Mutational analysis of a minibinder against a Corynebacterium HEPN domain

The target was the SAV-6107-like HEPN domain-containing protein from Corynebacterium.

Target sequence: MSMQLSSRSTVSRITGRKVVSARSFVDDAERQLEKSRLAGRVDDQVVFAYRAALRAAGALVQTSMRGRKRSPRGSAWEKLRALRPELRDWIVIFEGHARLASRAAIGLESGMAPSSAQKIYDDAARFVDFVRAETGYLPNVA

Starting minibinder sequence: MSIREIIKEKLQELLDRLEKILKEKLKKLFKAAKSNGVSTDAVDKIADKIIQFQDDLQYEIDAI

Predicted structure:
Amino acid sequence: MSMQLSSRSTVSRITGRKVVSARSFVDDAERQLEKSRLAGRVDDQVVFAYRAALRAAGALVQTSMRGRKRSPRGSAWEKLRALRPELRDWIVIFEGHARLASRAAIGLESGMAPSSAQKIYDDAARFVDFVRAETGYLPNVA
Amino acid sequence: MSIREIIKEKLQELLDRLEKILKEKLKKLFKAAKSNGVSTDAVDKIADKIIQFQDDLQYEIDAI
Repeated sequence: MSMQLSSRSTVSRITGRKVVSARSFVDDAERQLEKSRLAGRVDDQVVFAYRAALRAAGALVQTSMRGRKRSPRGSAWEKLRALRPELRDWIVIFEGHARLASRAAIGLESGMAPSSAQKIYDDAARFVDFVRAETGYLPNVA
Repeated sequence: MSIREIIKEKLQELLDRLEKILKEKLKKLFKAAKSNGVSTDAVDKIADKIIQFQDDLQYEIDAI
């Protein structure tokens, strides 16, 4: 890692609001996954899981800003596509979940199969794990 | 609590209230369209935009 980027190791160099903000986003994502896992209603399971993915994307946006003052315009996925185009496969997964998540958020999916919620949860959990490693700080205990 | 945290909390309260109202109204619009045999396509598209906008606002609040 270059000296400029060493803020992701043992650092003493956790230096800015961007690193603290990314940690907060990951912590929020993990709380949303917990809410999803504990939710009784399938549509709530979907809402919380998709929200976890959005928060994890937010963490990556924060760490990928690299001194920029404003994030790119648009959704978390549009921001991430601009900042981290190599993550397209992840982005496509969650854009594919967006309609179901929107309908769940409104309360229109009362008959949704539990397997649909499980798929979104599993995708979100893997993404949150990836983001935690990518933003990188094992000493970060919640 | 810092002034930054106070502002963040107030903005979160505002967003939470907005989300509740919009969810209630969107749900009623969907049900009304279905009950009257009207296509929900336009309501679906507008709902997607509103939910996306709520998510965008949540990101901005979280980033404070």

All structures and binding effects described here were predicted by computation, and none was measured.

Lys23Asn+Ala47Tyr in the binder was predicted to weaken binding to the target greatly. Lys23, in the binder's first helix, had rested against the target's Ala105 and Ile106, while Ala47, in the second, grazed the target's Ser102 and Ile106. The mutant could not be placed reliably, so its contacts offered no explanation, and the starting design remained the current lead.

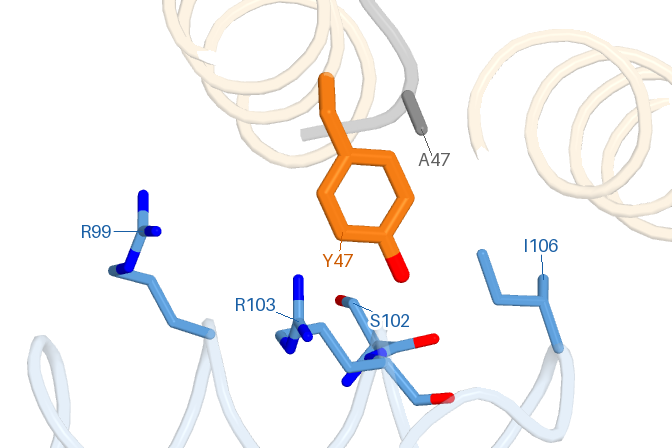
Ala47Tyr near the target's Ser102 and Ile106, with the old side chain in gray, the new one in orange and target residues in blue. Dashes in these pictures mark polar contacts in a single prediction; a bond that most other predictions lack is treated as absent in the text.

Adding Ala47Ile+Ile51Phe to the binder was expected to make little difference to binding. Ile47 filled the space against the target's Ser102 and Ile106, and Phe51 reached beyond the target's Ser102 to Tyr50, Ala101 and Ala105. The binder's Glu19 also paired with the target's Arg51, but the binder's Lys23 and Phe30 lost some packing, perhaps cancelling the gains. Neither mutation was kept.

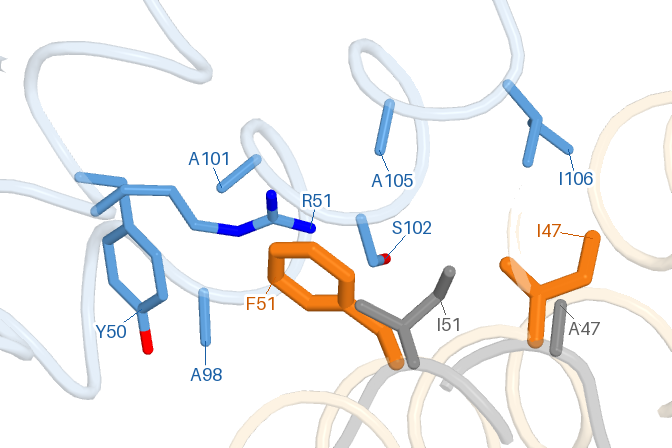
Ala47Ile+Ile51Phe with the target's Tyr50, Ala101, Ser102, Ala105 and Ile106.

The next candidate carried Gln58Met+Tyr59Gln+Ala63Ser, and its predicted affinity worsened. Met58 lay more closely against the target's Arg55, whereas Ser63 lost alanine's light contacts. Tyr59 had touched the target's Phe25, Gly58, Val61 and Lys79 and hydrogen-bonded to its Gln62, but glutamine retained only Phe25. Losing the broad aromatic ring was a plausible cause, although the mutations came together and the binder shifted position.

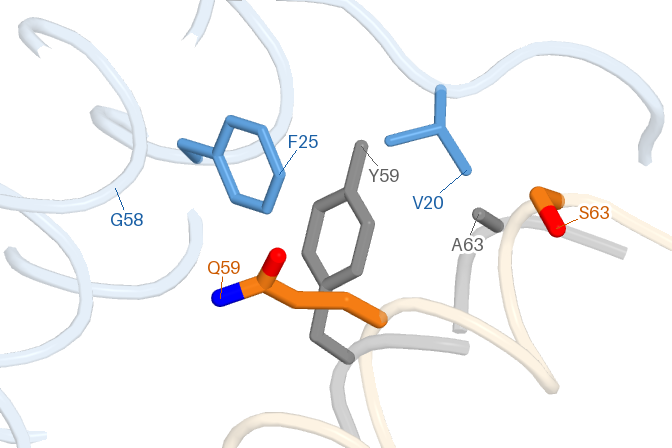
Tyr59Gln+Ala63Ser near the target's Val20, Phe25 and Gly58, with the old binder laid onto the new pose.

Asp55Asn in the binder's second helix was predicted to strengthen binding. Both side chains sat against the target's Leu54, and an uncharged amide is probably easier to bury beside leucine than a carboxylate. The binder's Ile51 also gained the target's Ala105, while its Asp48 lost a salt bridge to the target's Arg99. This candidate became the current lead.

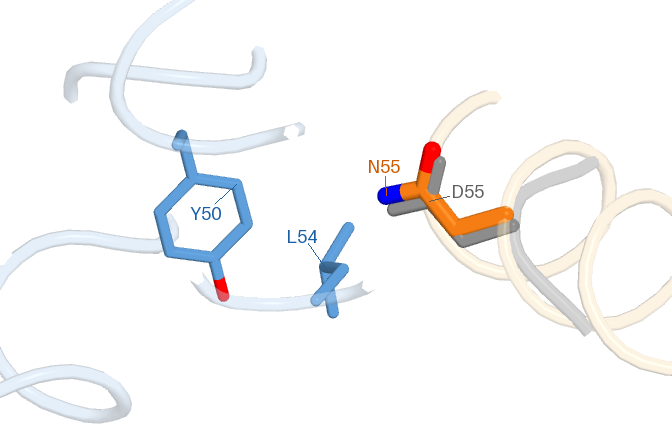
Asp55Asn beside the target's Tyr50 and Leu54.

Introducing Ile51Ser was expected to make binding weaker. The binder's isoleucine had covered the target's Ser102, Ala105 and Ile106, whereas serine reached only Ser102. A small polar side chain presumably left this largely nonpolar patch poorly covered.

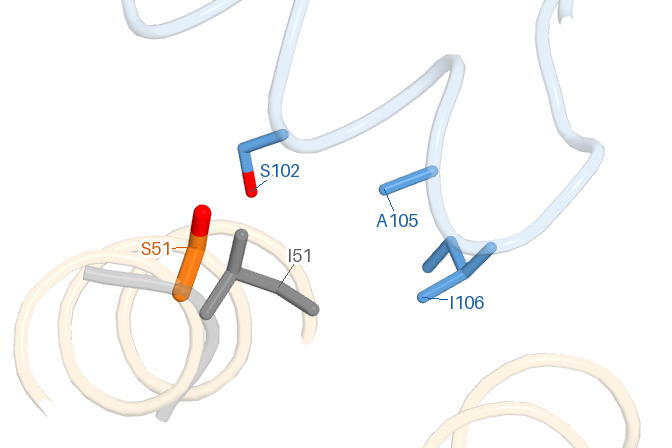
Ile51Ser opposite the target's Ser102, Ala105 and Ile106.

With Lys23Leu+Phe30Tyr+Asp62Gln, predicted affinity improved. Leu23 spanned the target's Ala105 and Ile106, where lysine in the current lead met only Ile106. Tyr30 kept the target's Leu108 but released Ile106. Gln62 stayed against the target's Phe25 and gave up aspartate's salt bridge to Arg55, but turned a like-charge approach to the target's Asp28 into a hydrogen bond. Better nonpolar coverage and relief of repulsion may both have helped, though the pose also moved. All three mutations were carried forward.

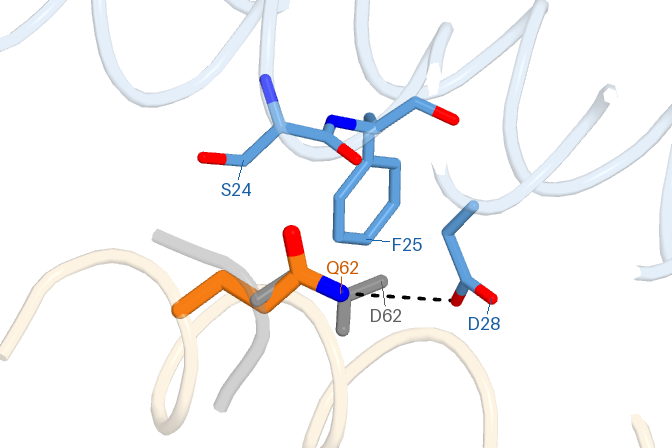
Asp62Gln beside the target's Ser24, Phe25 and Asp28, with the old binder laid onto the new pose.

Asp56Asn+Gln62Asn in the binder was predicted to strengthen binding further. Position 56 exchanged a salt bridge with the target's Lys79 for a hydrogen bond to the backbone of the target's loop residue Gly74. The shorter Asn62 preserved the contacts with the target's Phe25 and Asp28, nestled closer to Asp28, and bonded through its own backbone to the target's Ser24. Their separate contributions were unknown, and both entered the current lead.

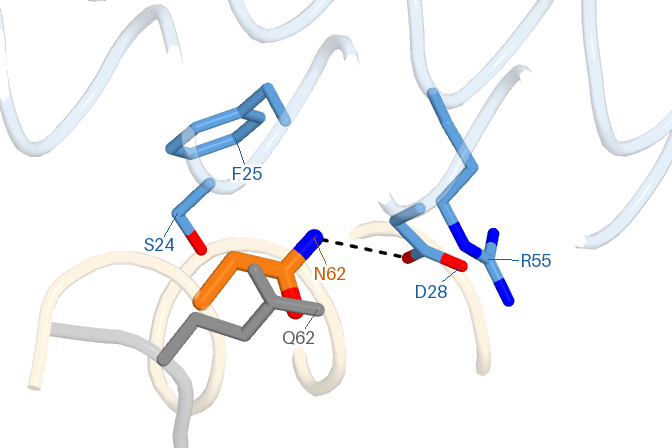
Gln62Asn with the target's Ser24, Phe25, Asp28 and Arg55.

Adding Leu26Phe to the binder's first helix was expected to loosen binding. Leucine had sat firmly against the target's Ile106, which the larger ring only brushed. The binder's Tyr59 also lost its hydrogen bonds to the target's backbone, suggesting that a poor fit here disturbed the wider interface.

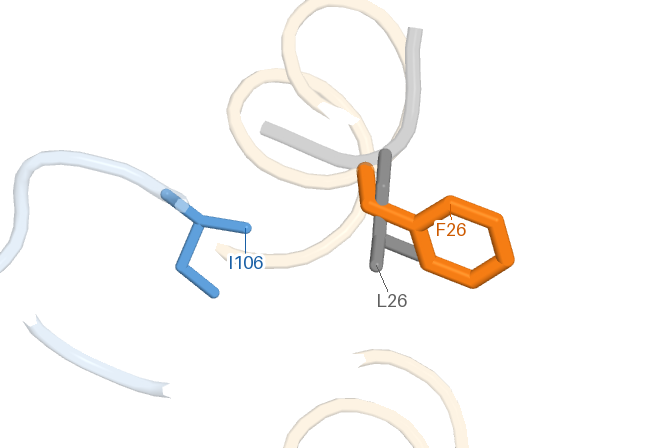
Leu26Phe next to the target's Ile106.

The following candidate carried Lys8Arg+Tyr59Phe, and its computed affinity declined. Arg8 lost lysine's glancing contact with the target's Ser24. Tyr59 had packed against the target's Phe25, Leu54 and Gly58 and hydrogen-bonded to the backbone of the last two. Phe59, lacking the hydroxyl, lost those bonds and lay against the target's Phe25 and Gln62. This seemed the likelier cause, although it was not isolated.

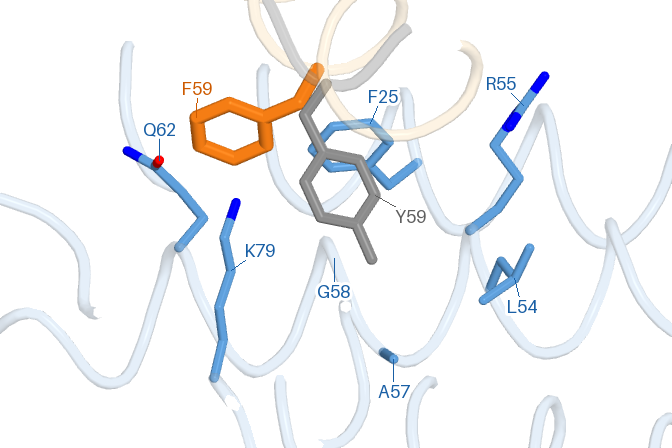
Tyr59Phe among the target's Phe25, Leu54, Gly58 and Gln62.

Lys8Thr in the binder was predicted to leave binding essentially as it was, and it was not retained. Threonine also lost the faint contact with the target's Ser24. That contact therefore appeared dispensable, which supported attributing the preceding decline to position 59.

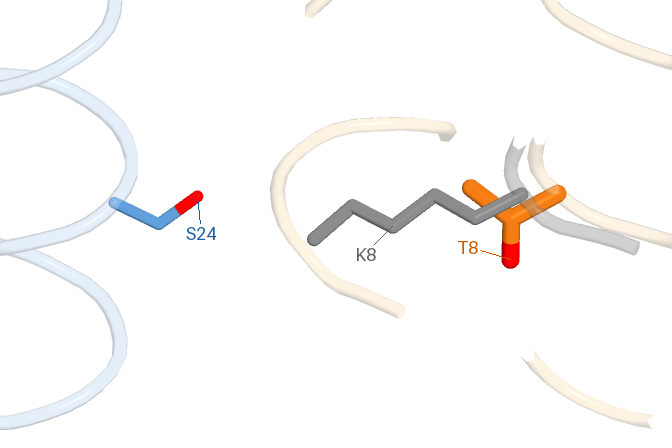
Lys8Thr near the target's Ser24.

Introducing Glu19Ile+Leu23Ile+Ile51Ala was expected to make binding much weaker. Ile19 could not maintain glutamate's salt bridge to the target's Arg51. Ile23 only skimmed the target's Ala105, where leucine had covered both Ala105 and Ile106, and Ala51 withdrew from the target's Tyr50, Ser102 and Ala105. A charge pair and substantial packing disappeared together, so no single mutation could be blamed.

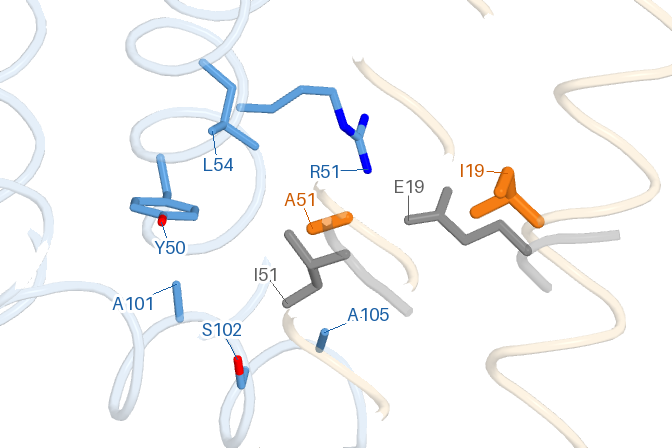
Glu19Ile+Ile51Ala with the target's Tyr50, Arg51, Leu54, Ser102 and Ala105.

With Asn55Leu, predicted affinity fell sharply. In the current lead, the binder's Asn55 lay against the target's Leu54 and hydrogen-bonded to its Arg55. Leucine touched both, along with the target's Ala76, but could not form that bond, and the binder's Leu23 and Ile51 lost packing. Since asparagine had also outperformed aspartate, the site appeared to suit a polar but uncharged side chain.

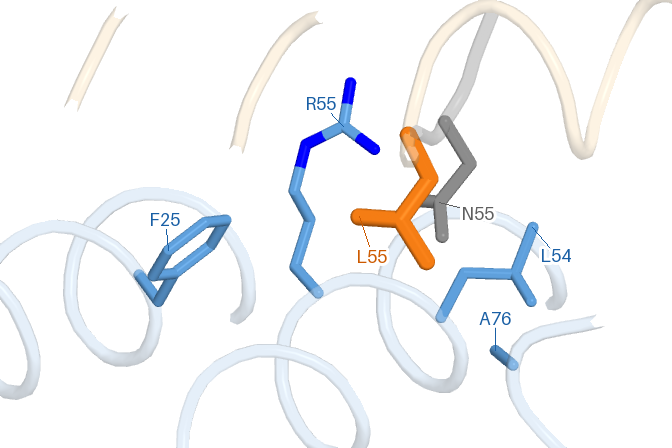
Asn55Leu among the target's Phe25, Leu54, Arg55 and Ala76.

Glu19Met in the binder's first helix was predicted to weaken binding greatly. The salt bridge to the target's Arg51 vanished, methionine found no lasting contact, and the binder's Ile51 left the target's Tyr50. As a lone mutation, it suggested that the charge pair was important and that its loss could explain much of the decline in the candidate containing Glu19Ile.

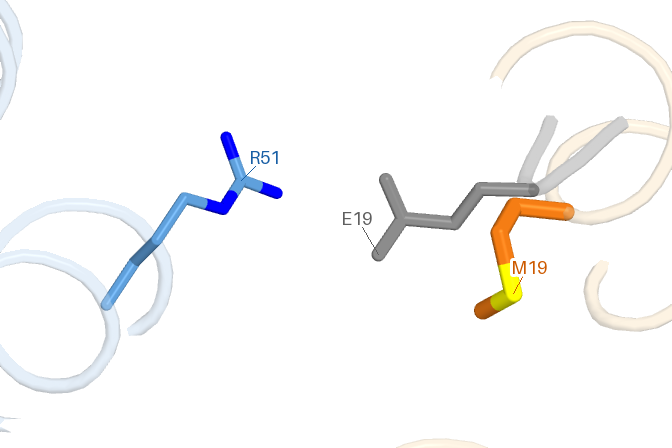
Glu19Met facing the target's Arg51.

Adding Glu19Asp+Leu23Phe+Asp48Ile to the binder was expected to make binding weaker. Asp19 kept the salt bridge to the target's Arg51, and Phe23 still covered the target's Ala105 and Ile106. Ile48 packed against the target's Ser102 in place of a hydrogen bond from the binder's backbone. The binder's Leu26 and Ile51 lost packing and its Gln54 a hydrogen bond, so preserving the charge pair was apparently not sufficient.

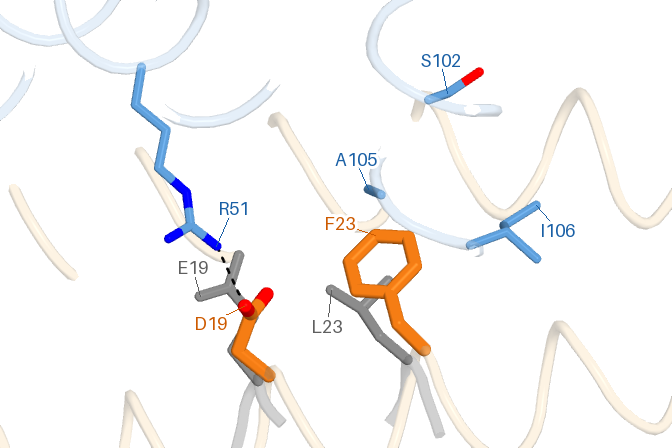
Glu19Asp+Leu23Phe with the target's Arg51, Ser102, Ala105 and Ile106.

Another candidate carried Gln54Leu, and its modelled affinity worsened. The binder's glutamine had hydrogen-bonded to the target's Arg55, whereas leucine made no persistent contact. A salt bridge between the binder's Asp44 and the target's Arg103 was also lost. As at binder position 55, a hydrogen-bond acceptor seemed a better partner for arginine than a hydrocarbon.

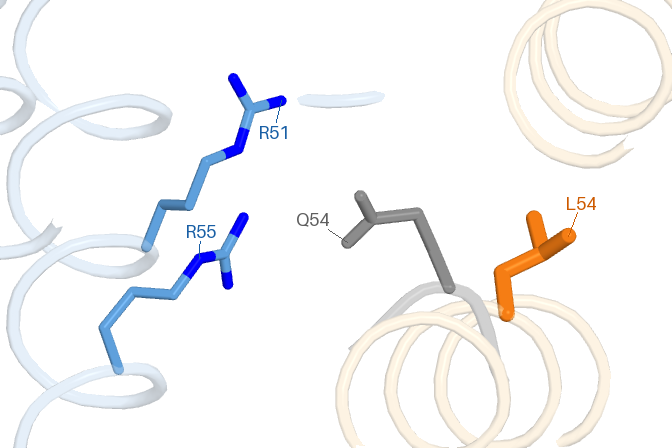
Gln54Leu near the target's Arg51 and Arg55.

Tyr59Lys in the binder was predicted to weaken binding. Lysine still touched the target's Phe25, but lost tyrosine's packing and hydrogen bonds at the target's Leu54 and Gly58, and brought a positive charge near the target's Lys79. The binder's Asn62 also lost its hydrogen bonds. Together with the glutamine and phenylalanine candidates, this suggested that both the ring and the hydroxyl mattered.

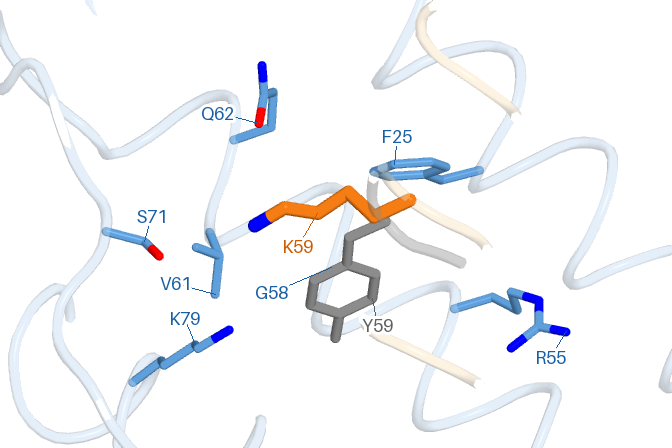
Tyr59Lys among the target's Phe25, Gly58 and Lys79.

The best design overall was the lead established by Asp56Asn+Gln62Asn, which differed from the start by Lys23Leu+Phe30Tyr+Asp55Asn+Asp56Asn+Asp62Asn. It was predicted to bind far better than the starting design, and its interface was modelled with confidence.

Final sequence: MSIREIIKEKLQELLDRLEKILLEKLKKLYKAAKSNGVSTDAVDKIADKIIQFQNNLQYEINAI

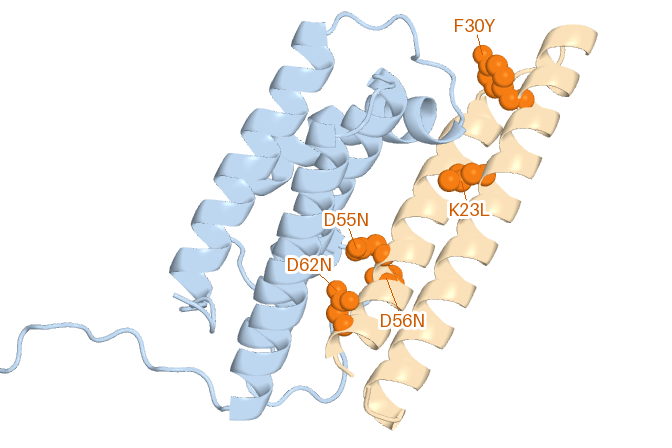
The final complex, with the target in pale blue, the binder in pale orange and side chains that differ from the start as orange spheres.

Taken together, the predictions favored a binder that covered the target's nonpolar patch around Ala105, Ile106 and Leu108 with well-fitted side chains. In the binder, these were leucines at 23 and 26, an aromatic residue at 30 and a sizeable hydrophobic residue at 51, the last also reaching the target's Tyr50 and Ser102. Phenylalanine at 26 and small residues at 51 were disfavored, and extra bulk at 47 and 51 together brought no gain.

Elsewhere, the predictions favored specific polar partners: the binder's Glu19 for the target's Arg51, its Gln54 and Asn55 for the target's Arg55, and its Tyr59 for the target's Phe25 and the backbone of Leu54 and Gly58. The binder's Asp44 paired with the target's Arg99 and Arg103 but was never varied. Neutral amides were preferred to aspartate at binder position 55 and, in combined mutations, at 56 and 62, the latter facing the target's Asp28. The changes to avoid were hydrophobic replacements at binder positions 19, 54 and 55, and the loss of tyrosine at 59.